# Shaping a minibinder against NifZ

The target is the nitrogen fixation protein NifZ from Bradyrhizobium: MSEPGFLKYRRGQRVKTTVDIINDGSFPNAEPDGVLLGAGVAGEIIRVAIHTDANVPIYTVDFGERLLIGCLEEEITGL

The starting design is a 90-residue minibinder: MSEEERKEKGERIARNLIVLIDLFEDIAENYGDEEKRKEFLEQAEKLKKRYNEVVKKYGLEPMEFNFPFFKSDPKLEKYYEILQDILYSN

Computed backbone of the complex, before any changes:
């Protein structure tokens, strides 16, 4: 896997949320502006995107149940 | 809703749109079925239009992302079903 060497997490790594993830209206089957995922929910990183100007990674995490969420580094932690 | 909360909401929506656009395009690039490829690329284009609307609505700076060295995942079938569910949800 050819991930950049300064990324904290890698594709395939299991992680859990460190904060509640709020439904901003993107998930119509969940309460708008409600908690979509509570802190401590486990998932797997399937992709990494890097913001070109800020060099900030966005981790696409598969939490199961059709939830694919772009998480900031601080919104998750390693299992 | 405060201005900070509104901007954060817009950024979360835009971030998730970029994630979906990237997945639809990656799967389309690696799918051999021309009809399925067209379907996913059409959805990606619709999401790009929605992304531009979100950027305007929330006053965001356009986000450019680099997706370094992401190879097609042999488990595309798993994400195909997830993306189909997204396609047909309201």
């Amino acid at each position: 896997m050819s991930e950049p060497g300064f990324l904290k997490y890698r594709r395939g790594q299991r992680v859990k949320t460190t904060v509640d993830i709020i439904n901003d209206g993107s998930f119509p089957n969940a309460e708008p502006d409600g908690v979509l995922l509570g802190a401590g929910v486990a998932g797997e990183i399937i992709r990494v995107a890097i913001h070109t100007d800020a060099n900030v990674p966005i981790y696409t995490v598969d939490f199961g149940e059709r939830l694919l969420i772009g998480c900031l580094e601080e919104e998750i932690t390693g299992l | 809703m405060s201005e900070e909360e509104r901007k954060e909401k817009g950024e979360r929506i835009a971030r998730n749109l970029i994630v979906l656009i990237d997945l639809f395009e990656d799967i389309a690039e690696n799918y051999g079925d021309e009809e399925k490829r067209k379907e996913f690329l059409e959805q990606a284009e619709k999401l790009k239009k929605r992304y531009n609307e979100v950027v305007k609505k929330y006053g965001l700076e356009p986000m450019e992302f680099n997706f370094p060295f992401f190879k097609s995942d042999p488990k595309l079938e798993k994400y195909y079903e997830i993306l189909q569910d997204i396609l047909y949800s309201n």

The site on NifZ is mostly strands and loops. The binder's first helix runs from the target's D24 and D33, past G70 and E75, to R47. A binder loop and strand lie along target residues 46 to 52, while the third helix meets the target's D62, R66 and L68.

All structures and outcomes here come from computation, and no affinity has been measured. Each step mutates the parent, the best binder so far, and is compared with it.

## The loop and the first helix

The binder's loop residue N66 forms a backbone-to-backbone hydrogen bond with the target's I50. What does N66I do? Predicted binding is about the same, and the parent stays. Isoleucine keeps the bond and packs on the target's T52, while binder D85 stops packing on target R66. In this pose, the backbone at 66 seems to matter more than the side chain.

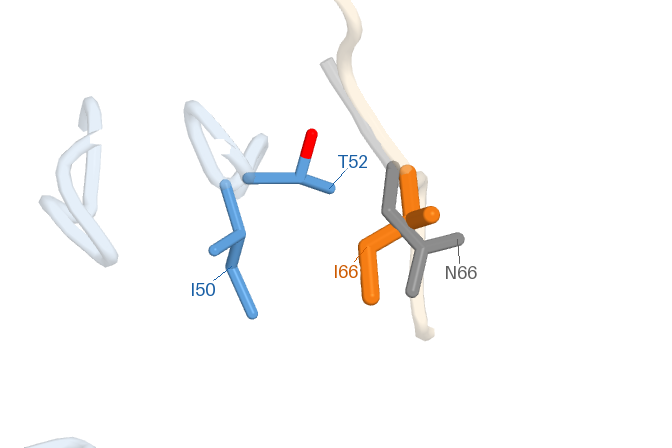
N66I beside the target's I50 and T52, with the old side chain gray, the new one orange and target residues blue. Only one of the repeated predictions is pictured each time, with dashes for its possible hydrogen bonds; the text counts only contacts that most of the models share.

On the first helix, R12 only grazes the target's I22 and D24. How does R12Y fare? The modelled interaction hardly changes, so arginine remains. Tyrosine packs on both residues and hydrogen bonds to the I22 backbone, but binder K9 no longer packs on D24. Gain and loss may cancel.

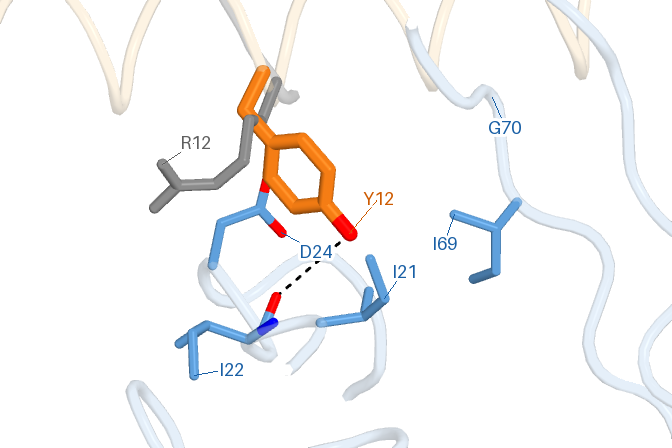
R12Y with the target's I21, I22, D24, I69 and G70.

Binder N16 hydrogen bonds to the backbone of the target's G70. What happens with N16L, a side chain of similar size? Predicted binding is much weaker, and the mutation is dropped. The variant has no reliable pose from which to read contacts. Leucine's side chain cannot hydrogen bond, so the helix probably loses an anchor.

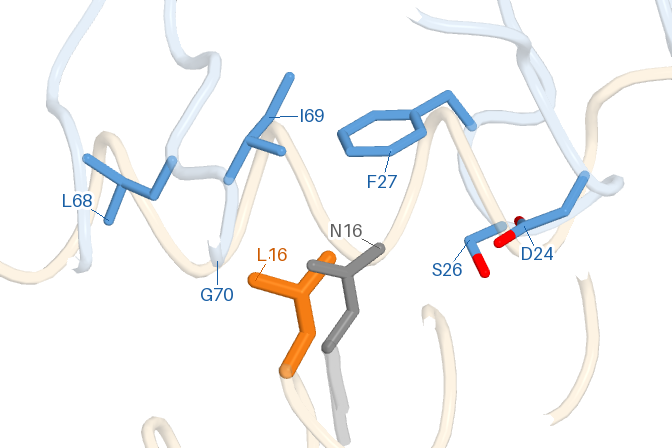
N16L laid onto the parent's pose, near the target's D24, S26, F27, L68, I69 and G70.

Binder K9 and I13 both pack on the target's D24, and K9 forms a salt bridge with its D33. What comes of K9A/I13Y? Predicted binding holds level, and the parent is unchanged. A9 loses the salt bridge and only brushes D24. Y13 packs on the target's S26, and its backbone bonds to D24. Either mutation could be masking the other's effect.

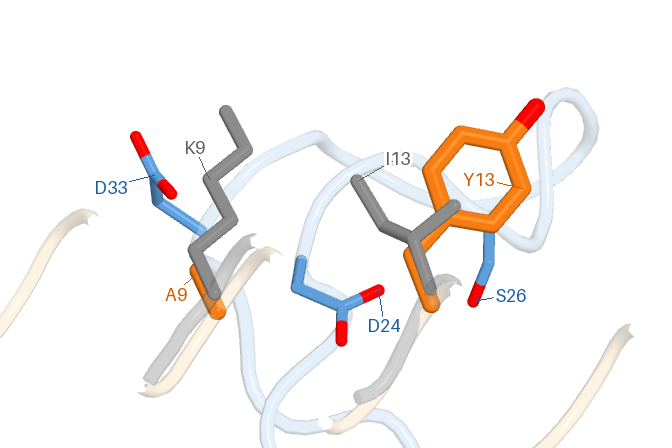
K9A/I13Y with the target's D24, S26 and D33.

## The strand and its surroundings

In the binder's strand, P68 packs on the target's P4. What would you expect from P68K? The modelled interaction gets much stronger, and this variant becomes the parent.

The pose shifts. K68 now makes the backbone bond with the target's I50, and N66 takes over from E64 in pairing with the target's T52, so the pairing slides by two residues. The binder's E64 backbone bonds to the target's H51, on which binder P62 now packs. Proline lacks the backbone NH that strands use to pair, so removing it may count for more than adding lysine's charge.

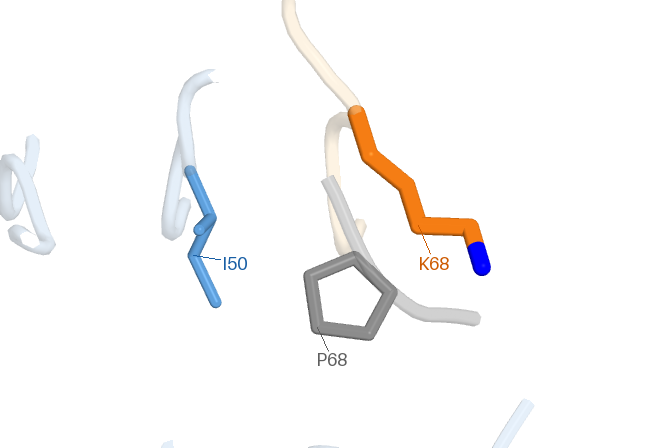
P68K beside the target's I50, with the old binder laid onto the new pose.

On the first helix, I13 still packs on the target's D24. How does I13N compare? Predicted binding is weaker, so isoleucine stays. N13 trades the packing for a hydrogen bond from its backbone to D24, and binder E64 loses its bond to target H51. A smaller, polar side chain may support the helix less well here.

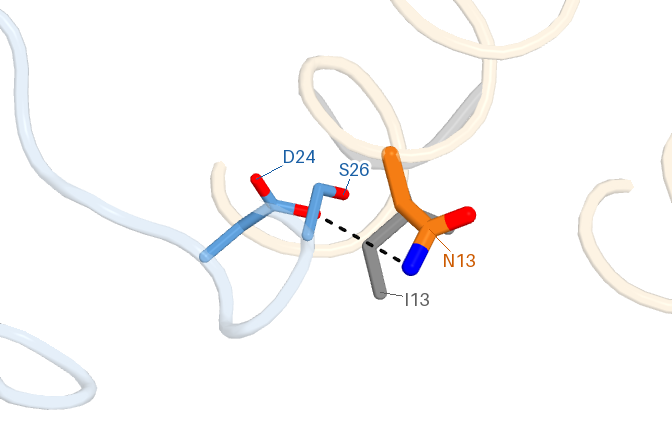
I13N with the target's D24 and S26.

The loop's E64 reaches the target's H51 through a backbone hydrogen bond. What does E64L bring? It is predicted to destabilize the complex considerably and is set aside. L64 finds no lasting contact, binder M63 replaces P62 against H51, and binder N66 loses a hydrogen bond to target T52. Even a backbone contact can depend on the side chain, perhaps because a polar residue suits this loop's shape.

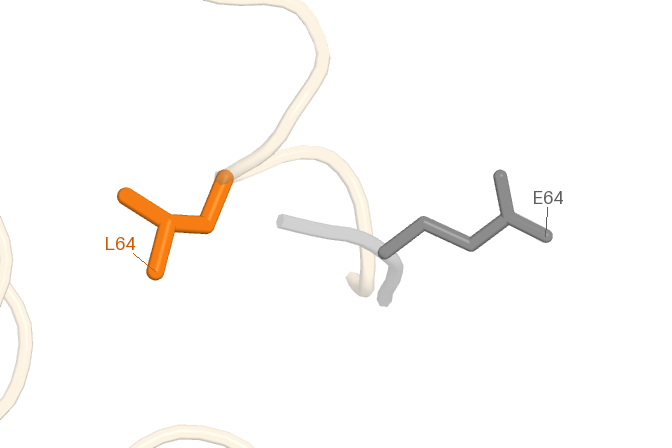
E64L with the old binder laid onto the new pose and no target residue close enough to draw.

Binder L23, on the first helix, lightly touches the target's R47 and L68. What about L23K? There is no clear change in predicted binding, and leucine is retained. Lysine just skims the target's I46 and L68, with small packing changes elsewhere. Neither side chain engages much, which may explain the tolerance.

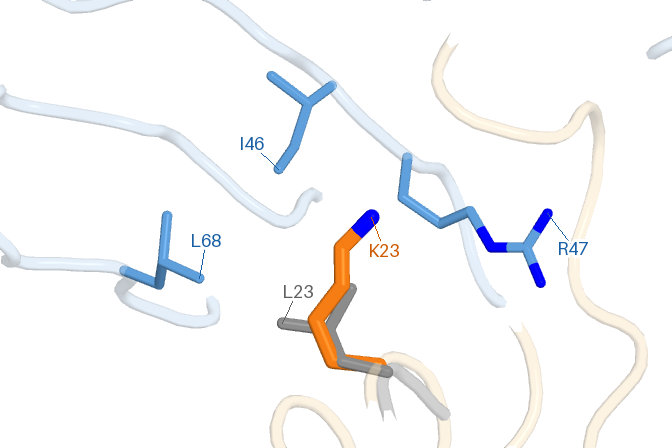
L23K among the target's I46, R47 and L68.

Binder N66 now bonds to the target's T52 through both backbone and side chain. Where does N66G lead? The modelled interaction gets far weaker, leaving the parent in place. Glycine keeps only a faint contact with T52, binder P62 leaves target H51, and binder E64 sits near the target's like-charged D53. Losing the amide and adding flexibility probably both loosen the loop.

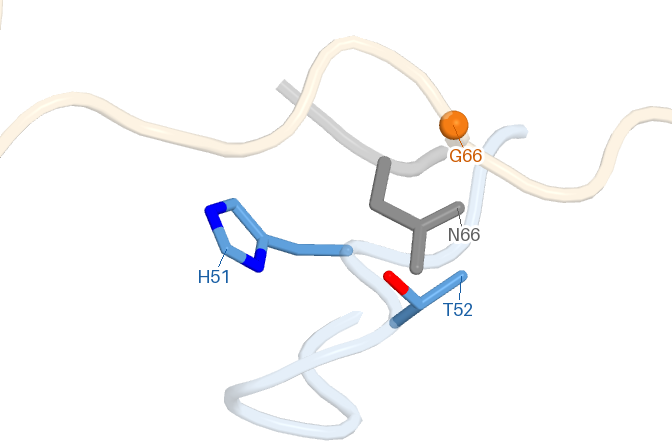
N66G with the target's H51 and T52.

With binder I13 packed on the target's D24 and N66 bonded to its T52, what follows from I13V/N66P? Predicted binding is much weaker, and neither mutation is kept. V13 still packs on D24 and adds a backbone bond to it. P66 packs on the target's A49 with no bonds to T52, and the P62 and E64 contacts with target H51 disappear. Proline, with neither a backbone NH nor an amide side chain, is the likelier cause, though this step cannot separate the two.

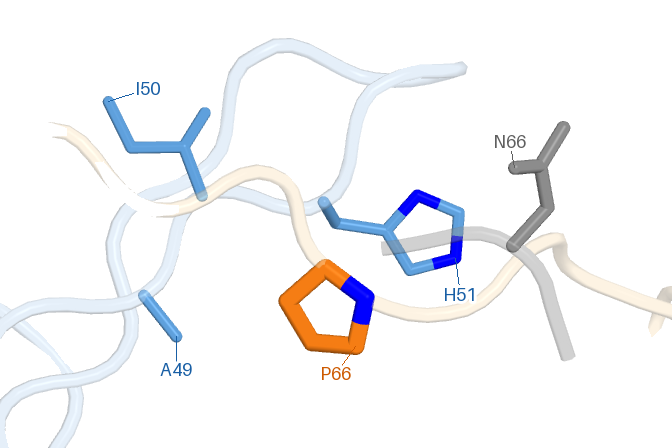
N66P with the target's A49, I50 and H51, the old binder laid onto the new pose.

L20, on the binder's first helix, has no lasting target contact, while the E64 backbone bonds to the target's H51. How does L20K/E64N turn out? The pair is predicted to stabilize the complex, and both mutations pass into the new parent. K20 brushes the target's S26, N64 preserves the H51 bond, and binder D22 gains packing on target R47. Asparagine keeps the loop polar while removing a negative charge from the region of the target's D53, but the gain cannot be assigned to either mutation from this step.

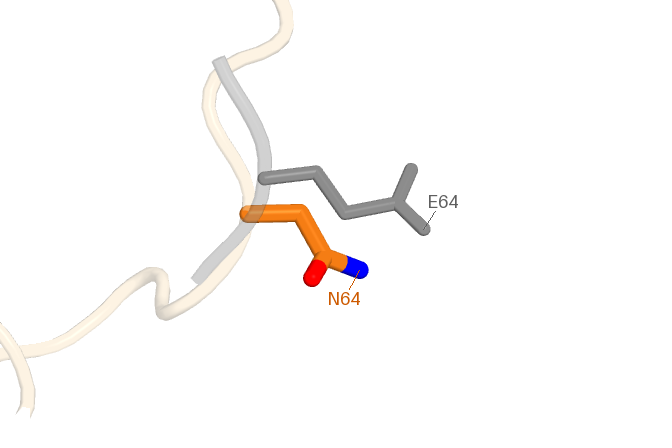
E64N, with no target residue close enough to draw.

In the binder's strand, F69 packs on the target's A49. What is the effect of F69Q? Predicted binding becomes far weaker, so phenylalanine stays. Glutamine packs on the target's R47 instead. Binder N66 loses its backbone pairing with T52, P62 leaves H51, and R12 loses a hydrogen bond that the parent makes to the target's G70 backbone. The ring on A49's small nonpolar surface probably helps hold the strand in position.

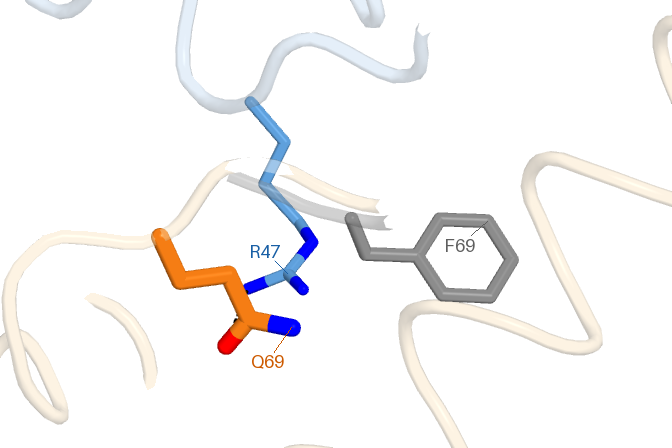
F69Q beside the target's R47, with the old binder laid onto the new pose.

The loop's E61 has no persistent target contact, and F69 rests on the target's A49. What happens when they change together in E61K/F69Q? The modelled interaction again gets much weaker, and the parent stands. K61 finds no steady partner, Q69 only grazes the target's I50, and the same binder contacts at R12, P62 and N66 vanish. F69Q alone is enough for a large loss, and the charge reversal does not rescue it.

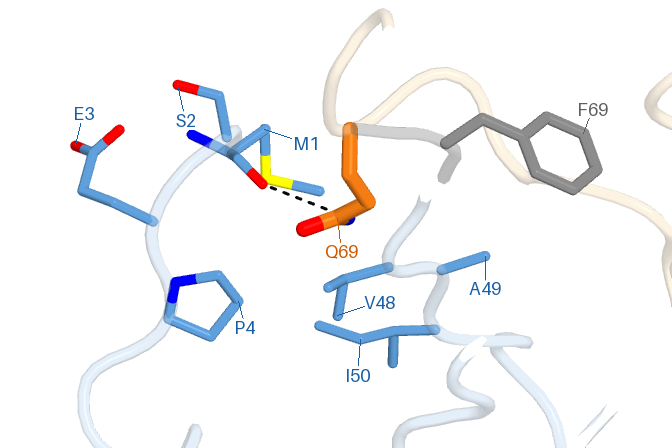
F69Q with the target's M1, S2, E3, P4, V48, A49 and I50.

## The helices and the loop

Binder K20 makes only a glancing contact with the target's S26. What does the reversion K20L do, with N64 left in place? It is predicted to destabilize the complex greatly, and lysine stays. L20 has no lasting contact, binder R12 loses its bond to target G70, and both P62 and N64 lose their hold on target H51.

So K20 matters in this parent, and E64N alone does not account for the earlier gain. Lysine's slight contact does not explain an effect this large. It may suit an exposed position, or offer general attraction to an acidic target.

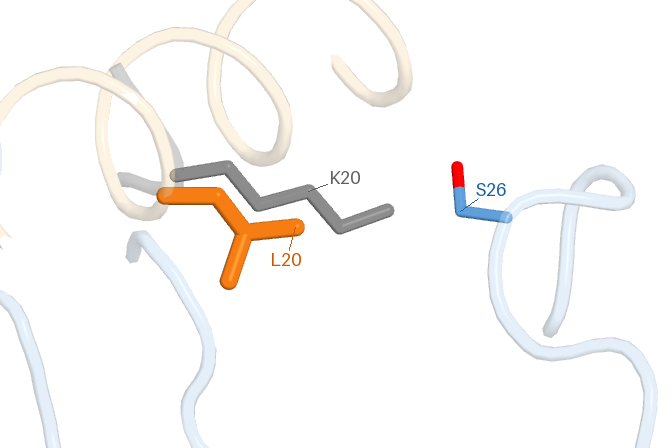
K20L beside the target's S26.

Binder I13 remains packed on the target's D24. How does I13A perform? Predicted binding is much weaker, and the mutation is discarded. Alanine still packs on D24 and its backbone bonds to it, yet the binder's R12, P62 and N64 lose the same contacts as with K20L. Local contacts do not explain this. Bulk at 13 may help seat the helix, since every smaller replacement appears in a variant predicted to be weaker, whereas tyrosine, alongside K9A in the starting design, is tolerated.

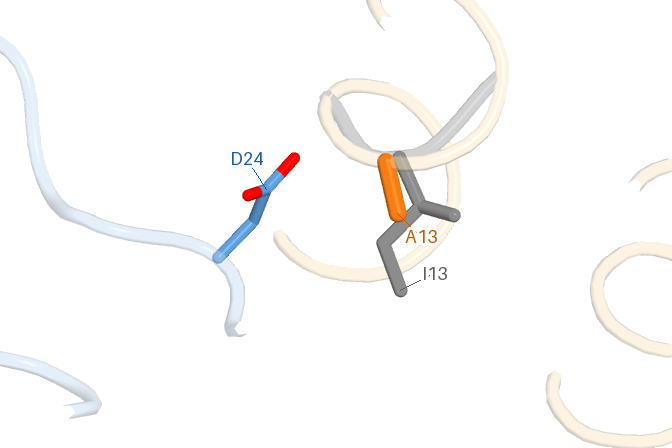
I13A beside the target's D24.

In this parent, binder N66 packs on the target's T52 and bonds to it through backbone and side chain. What does N66I do here? The modelled interaction gets far weaker, and asparagine is retained. Isoleucine keeps only the packing, binder P62 leaves target H51, and binder R12 and R15 lose their bonds to the target's G70. The same mutation is neutral in the starting design, where position 66 pairs with I50 by backbone alone. The shifted pairing seems to have given the amide a job.

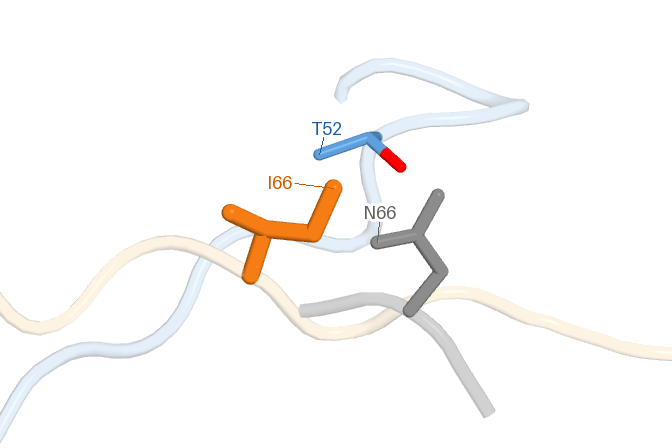
N66I beside the target's T52, with the old binder laid onto the new pose.

Near the end of the binder's third helix, S89 makes no steady contact with the target. What does S89A do? Predicted binding is essentially unchanged, and serine stays. Alanine also has no lasting contact, as expected for a position outside the interface.

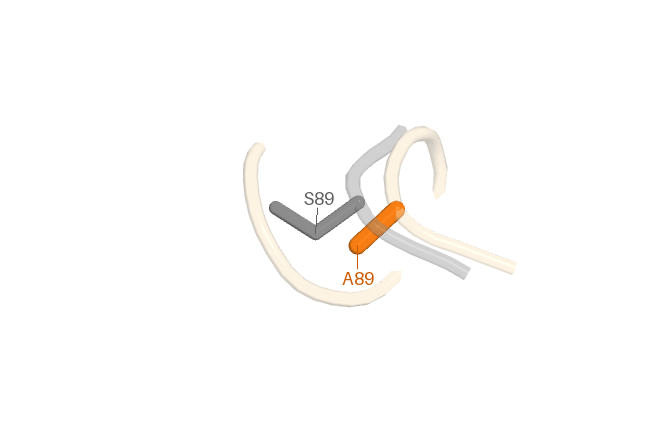
S89A, with no target residue close enough to draw.

## What NifZ wants from a binder

The best design carries L20K/E64N/P68K. Its modelled interface is confident, and its predicted binding is much stronger than the starting design's.

Its sequence is: MSEEERKEKGERIARNLIVKIDLFEDIAENYGDEEKRKEFLEQAEKLKKRYNEVVKKYGLEPMNFNFKFFKSDPKLEKYYEILQDILYSN

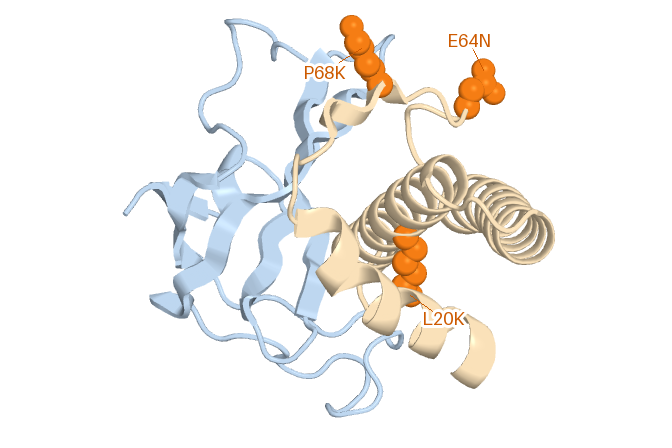
The whole complex, with the target pale blue, the binder pale orange and the side chains that differ from the start as orange spheres.

Above all, the predictions favor a binder loop and strand that pair with the target's backbone: N66 with T52, K68 with I50 and F70 with V48. In this arrangement they favor asparagine at 66, a residue with a free backbone NH at 68, and phenylalanine at 69 against the target's A49. A polar residue at 64 appears to help keep the loop on the target's H51.

On the first helix, the predictions favor N16 bonding to the target's G70 backbone, a bulky residue at 13 against its D24, and lysine at 20. Complementary charges complete the modelled interface, though their individual worth is not established. Binder R12 and R15 meet target E75, K9 meets D33, D22 and D26 meet R47, and D85 meets R66. Binder Y79 also packs on the target's I46, D62 and L68.

The substitutions tried at binder positions 23 and 89 make little predicted difference. The predictions argue against leucine at 16, 20 or 64, a small side chain at 13, glutamine at 69, proline at 68, and replacing N66 once it bonds to the target's T52.